Engineer: This site on a Roadblock/LAMTOR2 domain-containing protein from Thermoplasmata mixes small hydrophobic and hydroxyl-bearing side chains with charged ones. A binder has to cover the greasy parts without leaving buried polar groups short of partners.

The target is: MREDTYKKILSDLEAEADIEGSCIVSRDGILIYSNMKDIHAEAFAAMLATLLSSAEVAMDEIKAGVPKKVVVDGKNRKIVVIGAGANALLASVTHGDADDIYEAMKAAARKIDKTLCEKK

The starting 70-residue minibinder is: SQEELERYILEQLELQIRQIRVMKKSGKLTPERKKRAFGIAGTLLSLLAKGNFDKEELEEIAREVEELEQ

Predicted structure:
């Protein structure tokens, strides 16, 4: 099942980097898989899709290309959101520096994109 | 609370609608942006429909989204 693949991708990501939790969301805001706890996962997923969509439009407006990452820097944690191909996004919560987890997140996002594009 | 969650979802839906109108007016609503934006709007409407949100108000917003998509 694709669910087992997503679980492994996120588990490996969280083991590789300083990530408290992560999730995979379709670009239209539907939750695909989540390792995050104690949140309203469906509403959170919808908000992440809105956030990334808005960031993409804003960056295009200033002719700055596709955003590398969107970082929401809160009191004690950061949310880092990146695209995972044309159909999904990957989000992580970290206590650390967004730049320190970015390469691991990019690698995971490529695996997610591949998984979504596989036909079996 | 459920009421607070529904209020946040509604605020995001209204912002999404406003963003769509701006892109449409400026000629920046590409097919891909249209698919994603209306997909998000539909997801937010579905989340409100599951809860205790006023059904008459929800139907009015859903009609606005339908007309905007045309």
């Amino acid at each position: 099942m694709r669910e087992d693949t997503y679980k492994k991708i996120l588990s490996d990501l969280e083991a590789e980097a300083d990530i408290e939790g992560s999730c995979i969301v379709s670009r239209d805001g539907i939750l695909i898989y989540s390792n995050m706890k104690d949140i309203h996962a469906e509403a959170f997923a919808a908000m992440l899709a809105t956030l990334l969509s808005s960031a993409e439009v804003a960056m295009d407006e200033i002719k700055a290309g596709v955003p590398k990452k969107v970082v929401v820097d809160g009191k004690n944690r950061k949310i880092v959101v990146i695209g995972a191909g044309a159909n999904a996004l990957l989000a992580s919560v970290t206590h650390g520096d967004a730049d320190d987890i970015y390469e691991a997140m990019k690698a995971a996002a490529r695996k997610i994109d591949k998984t979504l594009c596989e036909k079996k | 609370s459920q009421e607070e969650l529904e209020r946040y979802i509604l605020e995001q839906l209204e912002l999404q609608i406003r963003q769509i109108r701006v892109m449409k007016k400026s000629g920046k609503l590409t097919p891909e942006r249209k698919k994603r934006a209306f997909g998000i709007a539909g997801t937010l409407l579905s989340l409100l429909a599951k809860g205790n949100f006023d059904k008459e108000e929800l139907e009015e917003i859903a009609r606005e989204v339908e007309e905007l998509e045309q």

Analyst: Every structure and outcome here is a computed prediction, unchecked by experiment. The start is our first working design, and it has no reliable placement on the target.

Engineer: Each edit is to the binder. Does valine in place of Leu5, in helix 1, improve binding?

Analyst: No, predicted binding is about the same. Neither version docks convincingly, and Leu5 stays.

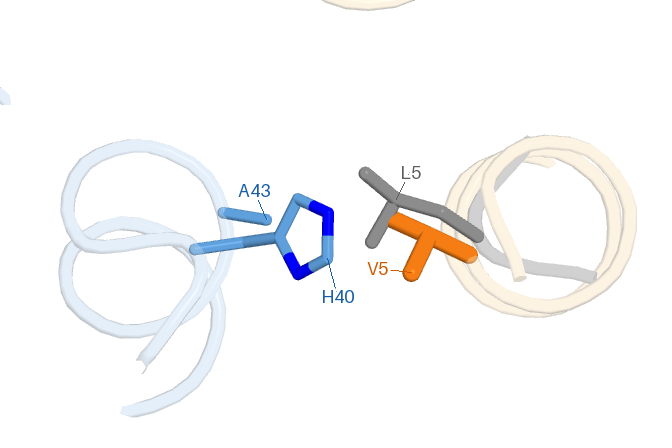
Valine in place of Leu5, with the old side chain gray, the new one orange, and target His40 and Ala43 blue. The close-ups each come from a single predicted structure, whose polar contacts are dashed; the text follows the consensus of the predictions, so the two can differ.

Engineer: Which way, if any, does threonine in place of Ile40, in helix 2, move binding?

Analyst: Downward, in the prediction. Threonine is smaller and more polar, but without a trustworthy pose, no contact explains the loss.

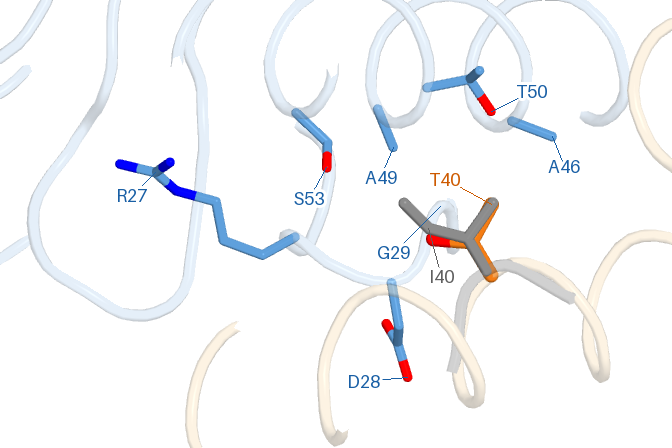
Threonine in place of Ile40, with target residues including Asp28, Ala49 and Thr50.

Engineer: I need something at least as good as the working design. Does aspartate in place of Arg33, in helix 2, clear that bar?

Analyst: No, it is predicted to fall short. The charge reverses, but the placement remains too uncertain to say why that hurts.

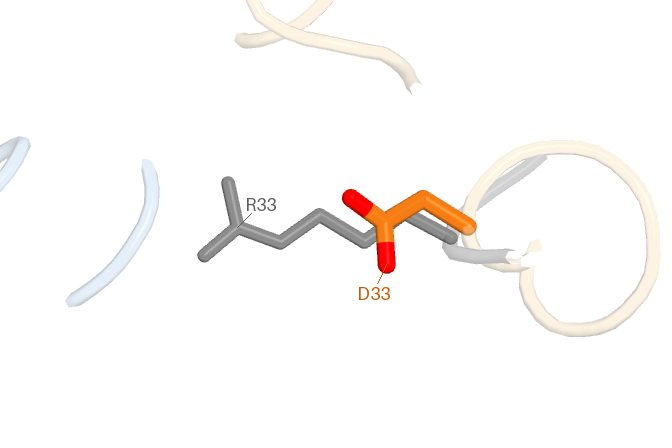
Aspartate in place of Arg33, with the old binder laid onto the new pose.

Engineer: Take threonine in place of Gln12 with valine in place of Arg36. Which binds more tightly, mutant or working design?

Analyst: The mutant is expected to, and it has a well-defined pose. Thr12 in helix 1 lies against target Met47 and Thr50, while Val36 in helix 2 meets target Arg27. Removing a positive charge near that arginine may relieve repulsion, though neither edit can be credited alone. Both carry forward.

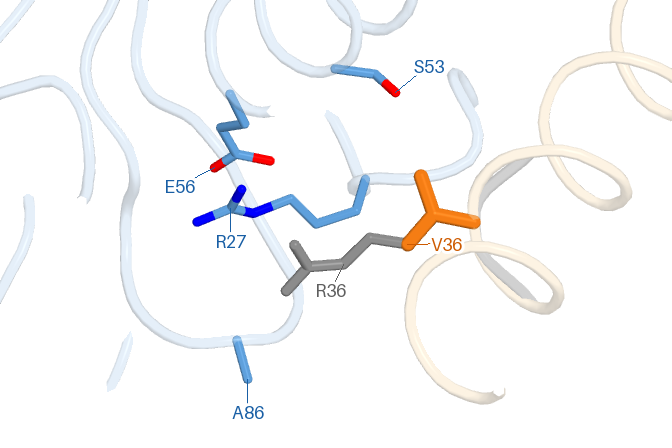
Valine in place of Arg36, with target Arg27, Ser53, Glu56 and Ala86.

Engineer: Does tyrosine in place of Leu15 undermine what the working design does well?

Analyst: No, it is predicted to build on it. Leucine at this helix 1 position makes no lasting contact, whereas tyrosine rests on target Thr50 and hydrogen-bonds to target Ser54. A longer, hydroxyl-tipped side chain seems to suit this polar patch. Tyr15 is kept.

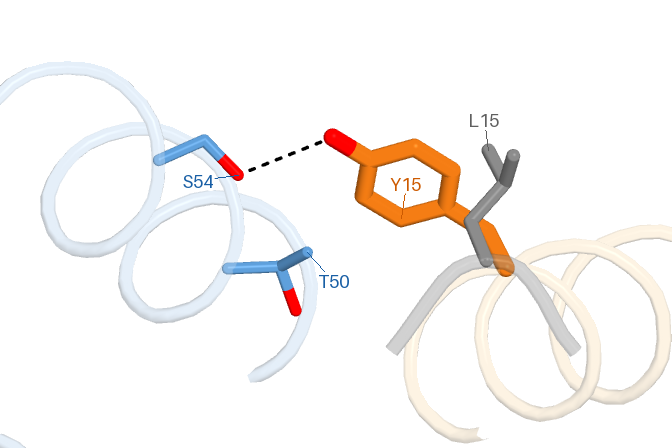
Tyrosine in place of Leu15, with target Thr50 and Ser54.

Engineer: Is tryptophan in place of Ile9 an improvement?

Analyst: No, a large predicted regression. Ile9 in helix 1 sits against target Ala43, and the mutant loses its defined pose. The indole ring may be too bulky for so close an approach.

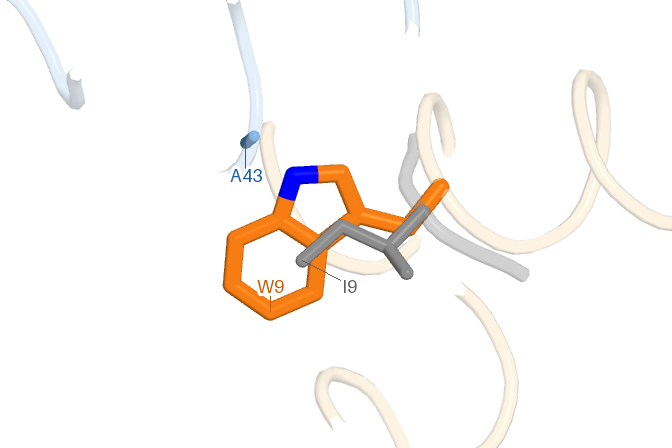
Tryptophan in place of Ile9, with target Ala43.

Engineer: In what direction, if any, does arginine in place of Gln19 move binding?

Analyst: Computed binding stays put. Glutamine, in helix 1, has no steady target partner, while arginine packs against and hydrogen-bonds to target Ser53 and Ser54. The cost of restraining and desolvating it may cancel that gain. Gln19 stays.

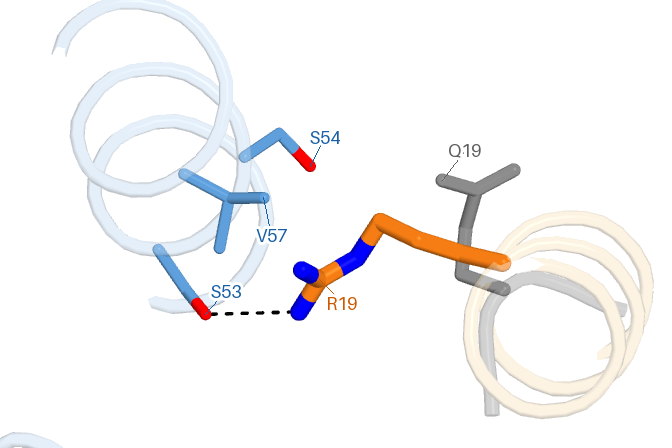
Arginine in place of Gln19, with target Ser53, Ser54 and Val57.

Engineer: Does alanine in place of both Val36 and Gly39 at least match the working design?

Analyst: No, it falls far short in the prediction. In helix 2, Val36 leans on target Arg27 and Gly39 grazes target Asp28, but the mutant cannot be placed reliably. Lost packing, crowding by the added methyl, or both could be responsible.

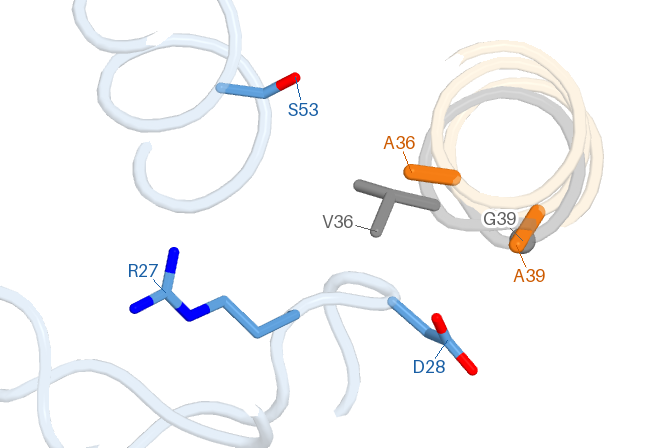
Alanine in place of Val36 and Gly39, with target Arg27, Asp28 and Ser53.

Engineer: With threonine in place of Ile40 and lysine in place of Leu47, does the mutant or the working design bind more tightly?

Analyst: The working design, by a wide predicted margin. Its Ile40 packs against target Asp28 and Ala49, and its Leu47 against target Glu42. The mutant has no settled pose, perhaps because this face of helix 2 needs to be hydrophobic.

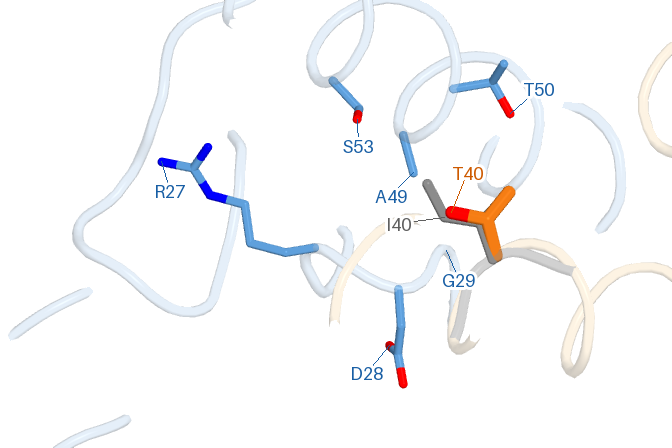
Threonine in place of Ile40, laid onto the earlier design's pose, with target residues including Asp28 and Ala49.

Engineer: Does glutamine in place of Tyr15 undermine the working design?

Analyst: No, it is predicted to keep pace. Tyrosine's contacts with target Thr50 and Ser54 vanish, but binder Gln19 picks up a hydrogen bond to that serine, which may compensate. Tyr15 stays.

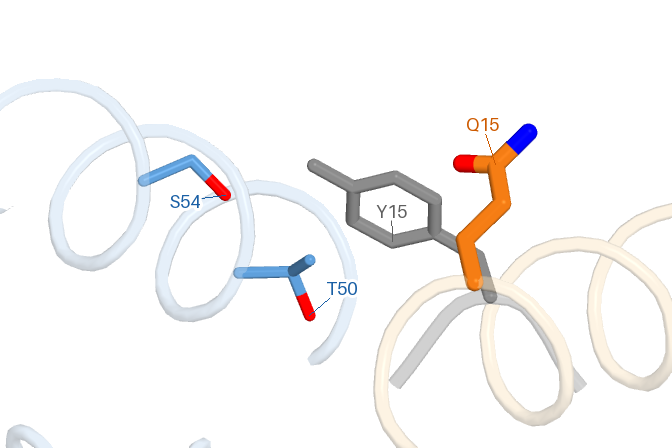
Glutamine in place of Tyr15, with target Thr50 and Ser54.

Engineer: Does aspartate in place of Gln16 improve binding?

Analyst: Yes, modelled binding improves. Glutamine, in helix 1, only brushes target Thr50, while aspartate packs against it and forms a hydrogen bond. The shorter side chain plausibly sets its carboxylate in a good position for the threonine hydroxyl. Asp16 carries forward.

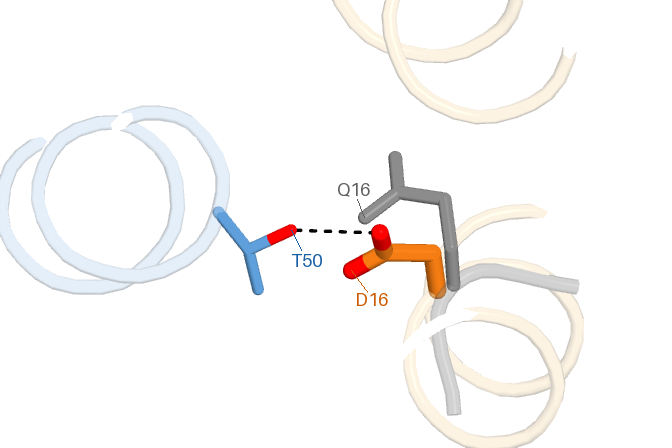
Aspartate in place of Gln16, with target Thr50.

Engineer: On this background, which way, if any, does arginine in place of Gln19 move binding?

Analyst: Upward, by prediction. Arginine again hydrogen-bonds to target Ser53 and Ser54, where glutamine holds nothing steadily. The only sequence difference from the earlier attempt is binder Asp16, about a helical turn away, which may steady the arginine and offset its charge. Arg19 is kept.

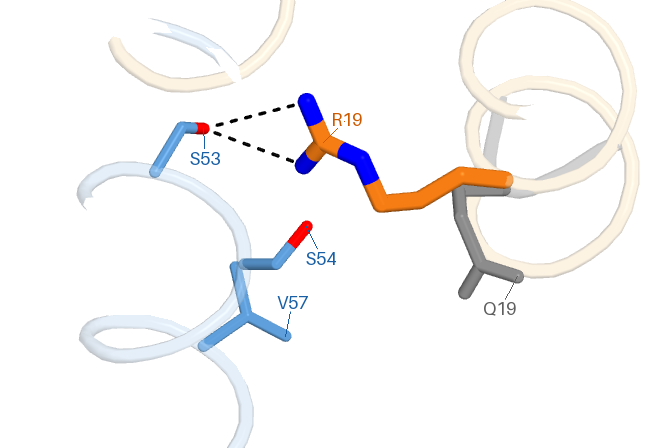
Arginine in place of Gln19, with target Ser53, Ser54 and Val57.

Engineer: Is leucine in place of Val36, with alanine in place of Gly39, at least as good as the working design?

Analyst: No, it is predicted to fall far short. Val36 now only skims target Arg27, Asp28 and Ser53, and leucine packs against the first two. Alanine, like glycine, grazes target Asp28. Binder Leu5 and Arg19 even gain packing on target Ala43 and Ser54, respectively, so the contacts don't explain the loss.

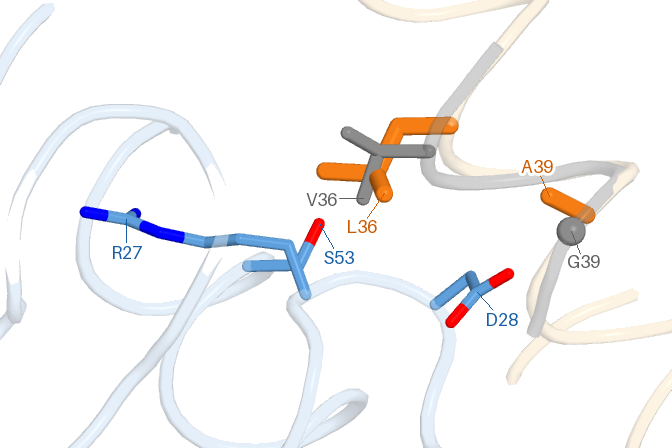
Leucine in place of Val36 and alanine in place of Gly39, with target Arg27, Asp28 and Ser53.

Engineer: Compare tyrosine in place of Asp16 plus methionine in place of Leu44 with the working design. Which binds more tightly?

Analyst: The working design is expected to, by far. Its Asp16 hydrogen-bonds to target Thr50 and its Leu44, in helix 2, covers target Ala46, while the mutant has no dependable pose. Either longer side chain might fit poorly.

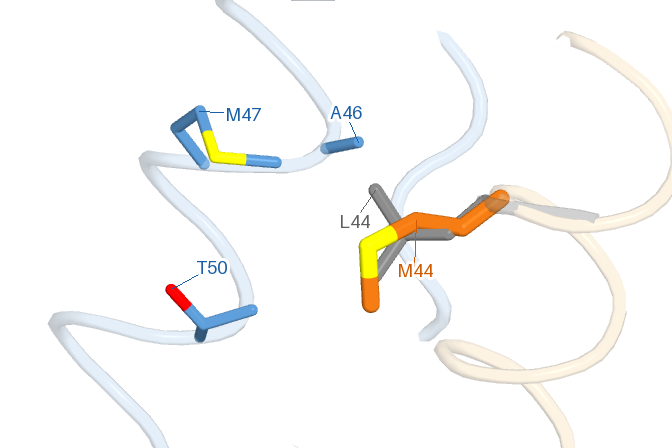
Methionine in place of Leu44, with target Ala46, Met47 and Thr50.

Engineer: Does lysine in place of Val36 undermine the working design?

Analyst: Yes, severely, in the prediction. Valine lightly touches target Arg27, Asp28 and Ser53, and with lysine the placement becomes uncertain. Together with the starting arginine, this suggests that a long, positive side chain is unwelcome beside target Arg27.

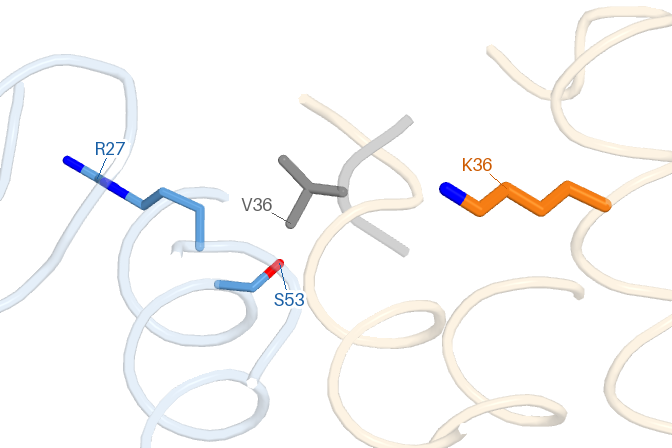
Lysine in place of Val36, laid onto the earlier design's pose, with target Arg27 and Ser53.

Engineer: Is glutamine in place of Arg33 an improvement?

Analyst: No, a large computed regression. Arginine lies across target Val57 and forms a salt bridge with target Asp60. The shorter, neutral glutamine hardly reaches either, which likely outweighs binder Arg19's added packing on target Ser54.

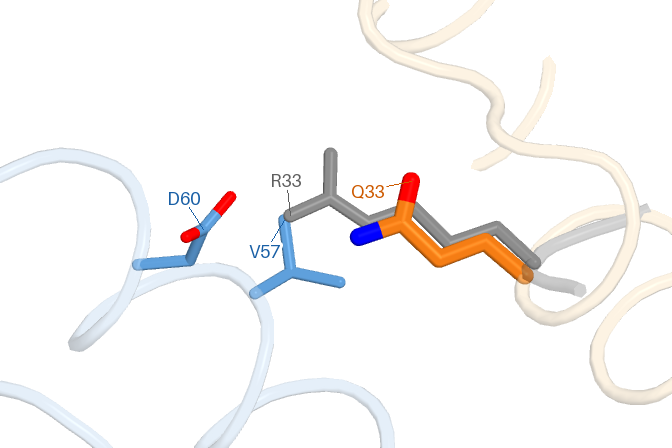
Glutamine in place of Arg33, with target Val57 and Asp60.

Engineer: Which way, if any, does binding move with glycine in place of Leu5 and valine in place of Ile40?

Analyst: Sharply downward, as modelled. Leu5 rests on target His40, and Ile40 on target Asp28 and Ala49. Trimming both leaves no reliable pose. Lost packing is a likely cause, and glycine may also loosen helix 1, but the effects can't be separated.

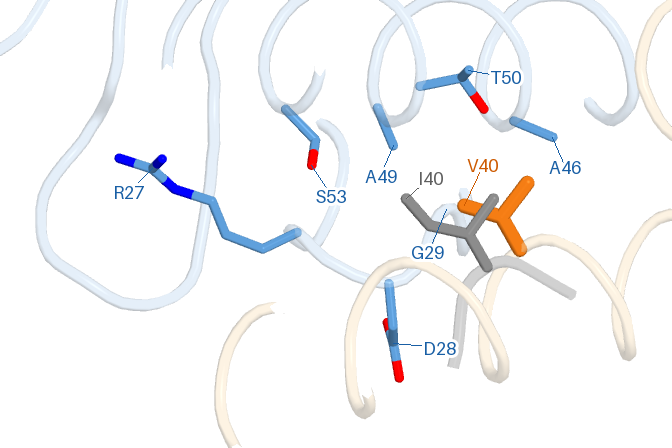
Valine in place of Ile40, with target residues including Asp28, Ala46 and Ala49.

Engineer: Which design is best overall?

Analyst: The one carrying Thr12, Tyr15, Asp16, Arg19 and Val36. It is predicted to bind far better than the start, with a confidently modelled interface.

Its sequence is: SQEELERYILETLEYDIRRIRVMKKSGKLTPERKKVAFGIAGTLLSLLAKGNFDKEELEEIAREVEELEQ

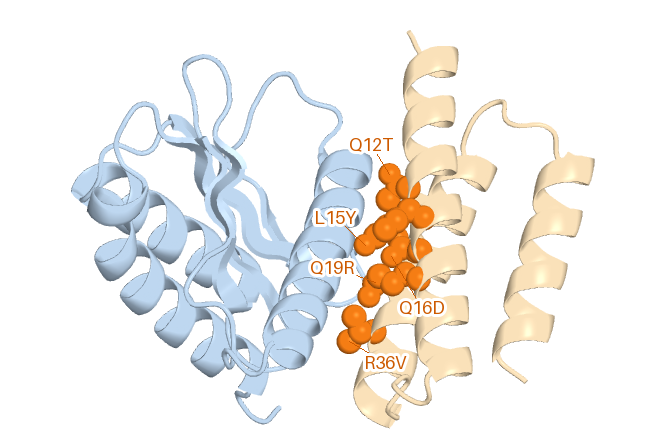
The final complex, with the target pale blue, the binder pale orange, and side chains that differ from the start as orange spheres.

Engineer: What does this target want from a binder?

Analyst: On helix 1, the predictions favor polar partners for the target's hydroxyls: Thr12 and Asp16 at target Thr50, and Arg19 at target Ser53 and Ser54, where it helps only once Asp16 is present. Tyr15 joins this patch, though glutamine does about as well where tried.

They also favor aliphatic packing, with Leu5 on target His40, Ile9 on target Ala43, Ile40 on target Asp28 and Ala49, Leu44 on target Ala46, and Leu47 on target Glu42 and Ala43. Much of that evidence comes from paired edits. Binder position 33 does best with arginine reaching target Asp60. Binder Lys28 and Lys50 form salt bridges with target Glu61 and Glu42, and binder Thr43 hydrogen-bonds to the backbone of target Asp28, though no mutant tests these.

In the binder, the predictions disfavor tryptophan at position 9, a long positive side chain at 36 and threonine at 40. Both mutants that change Val36 and Gly39 together fare badly, so keeping that pair is the safer choice.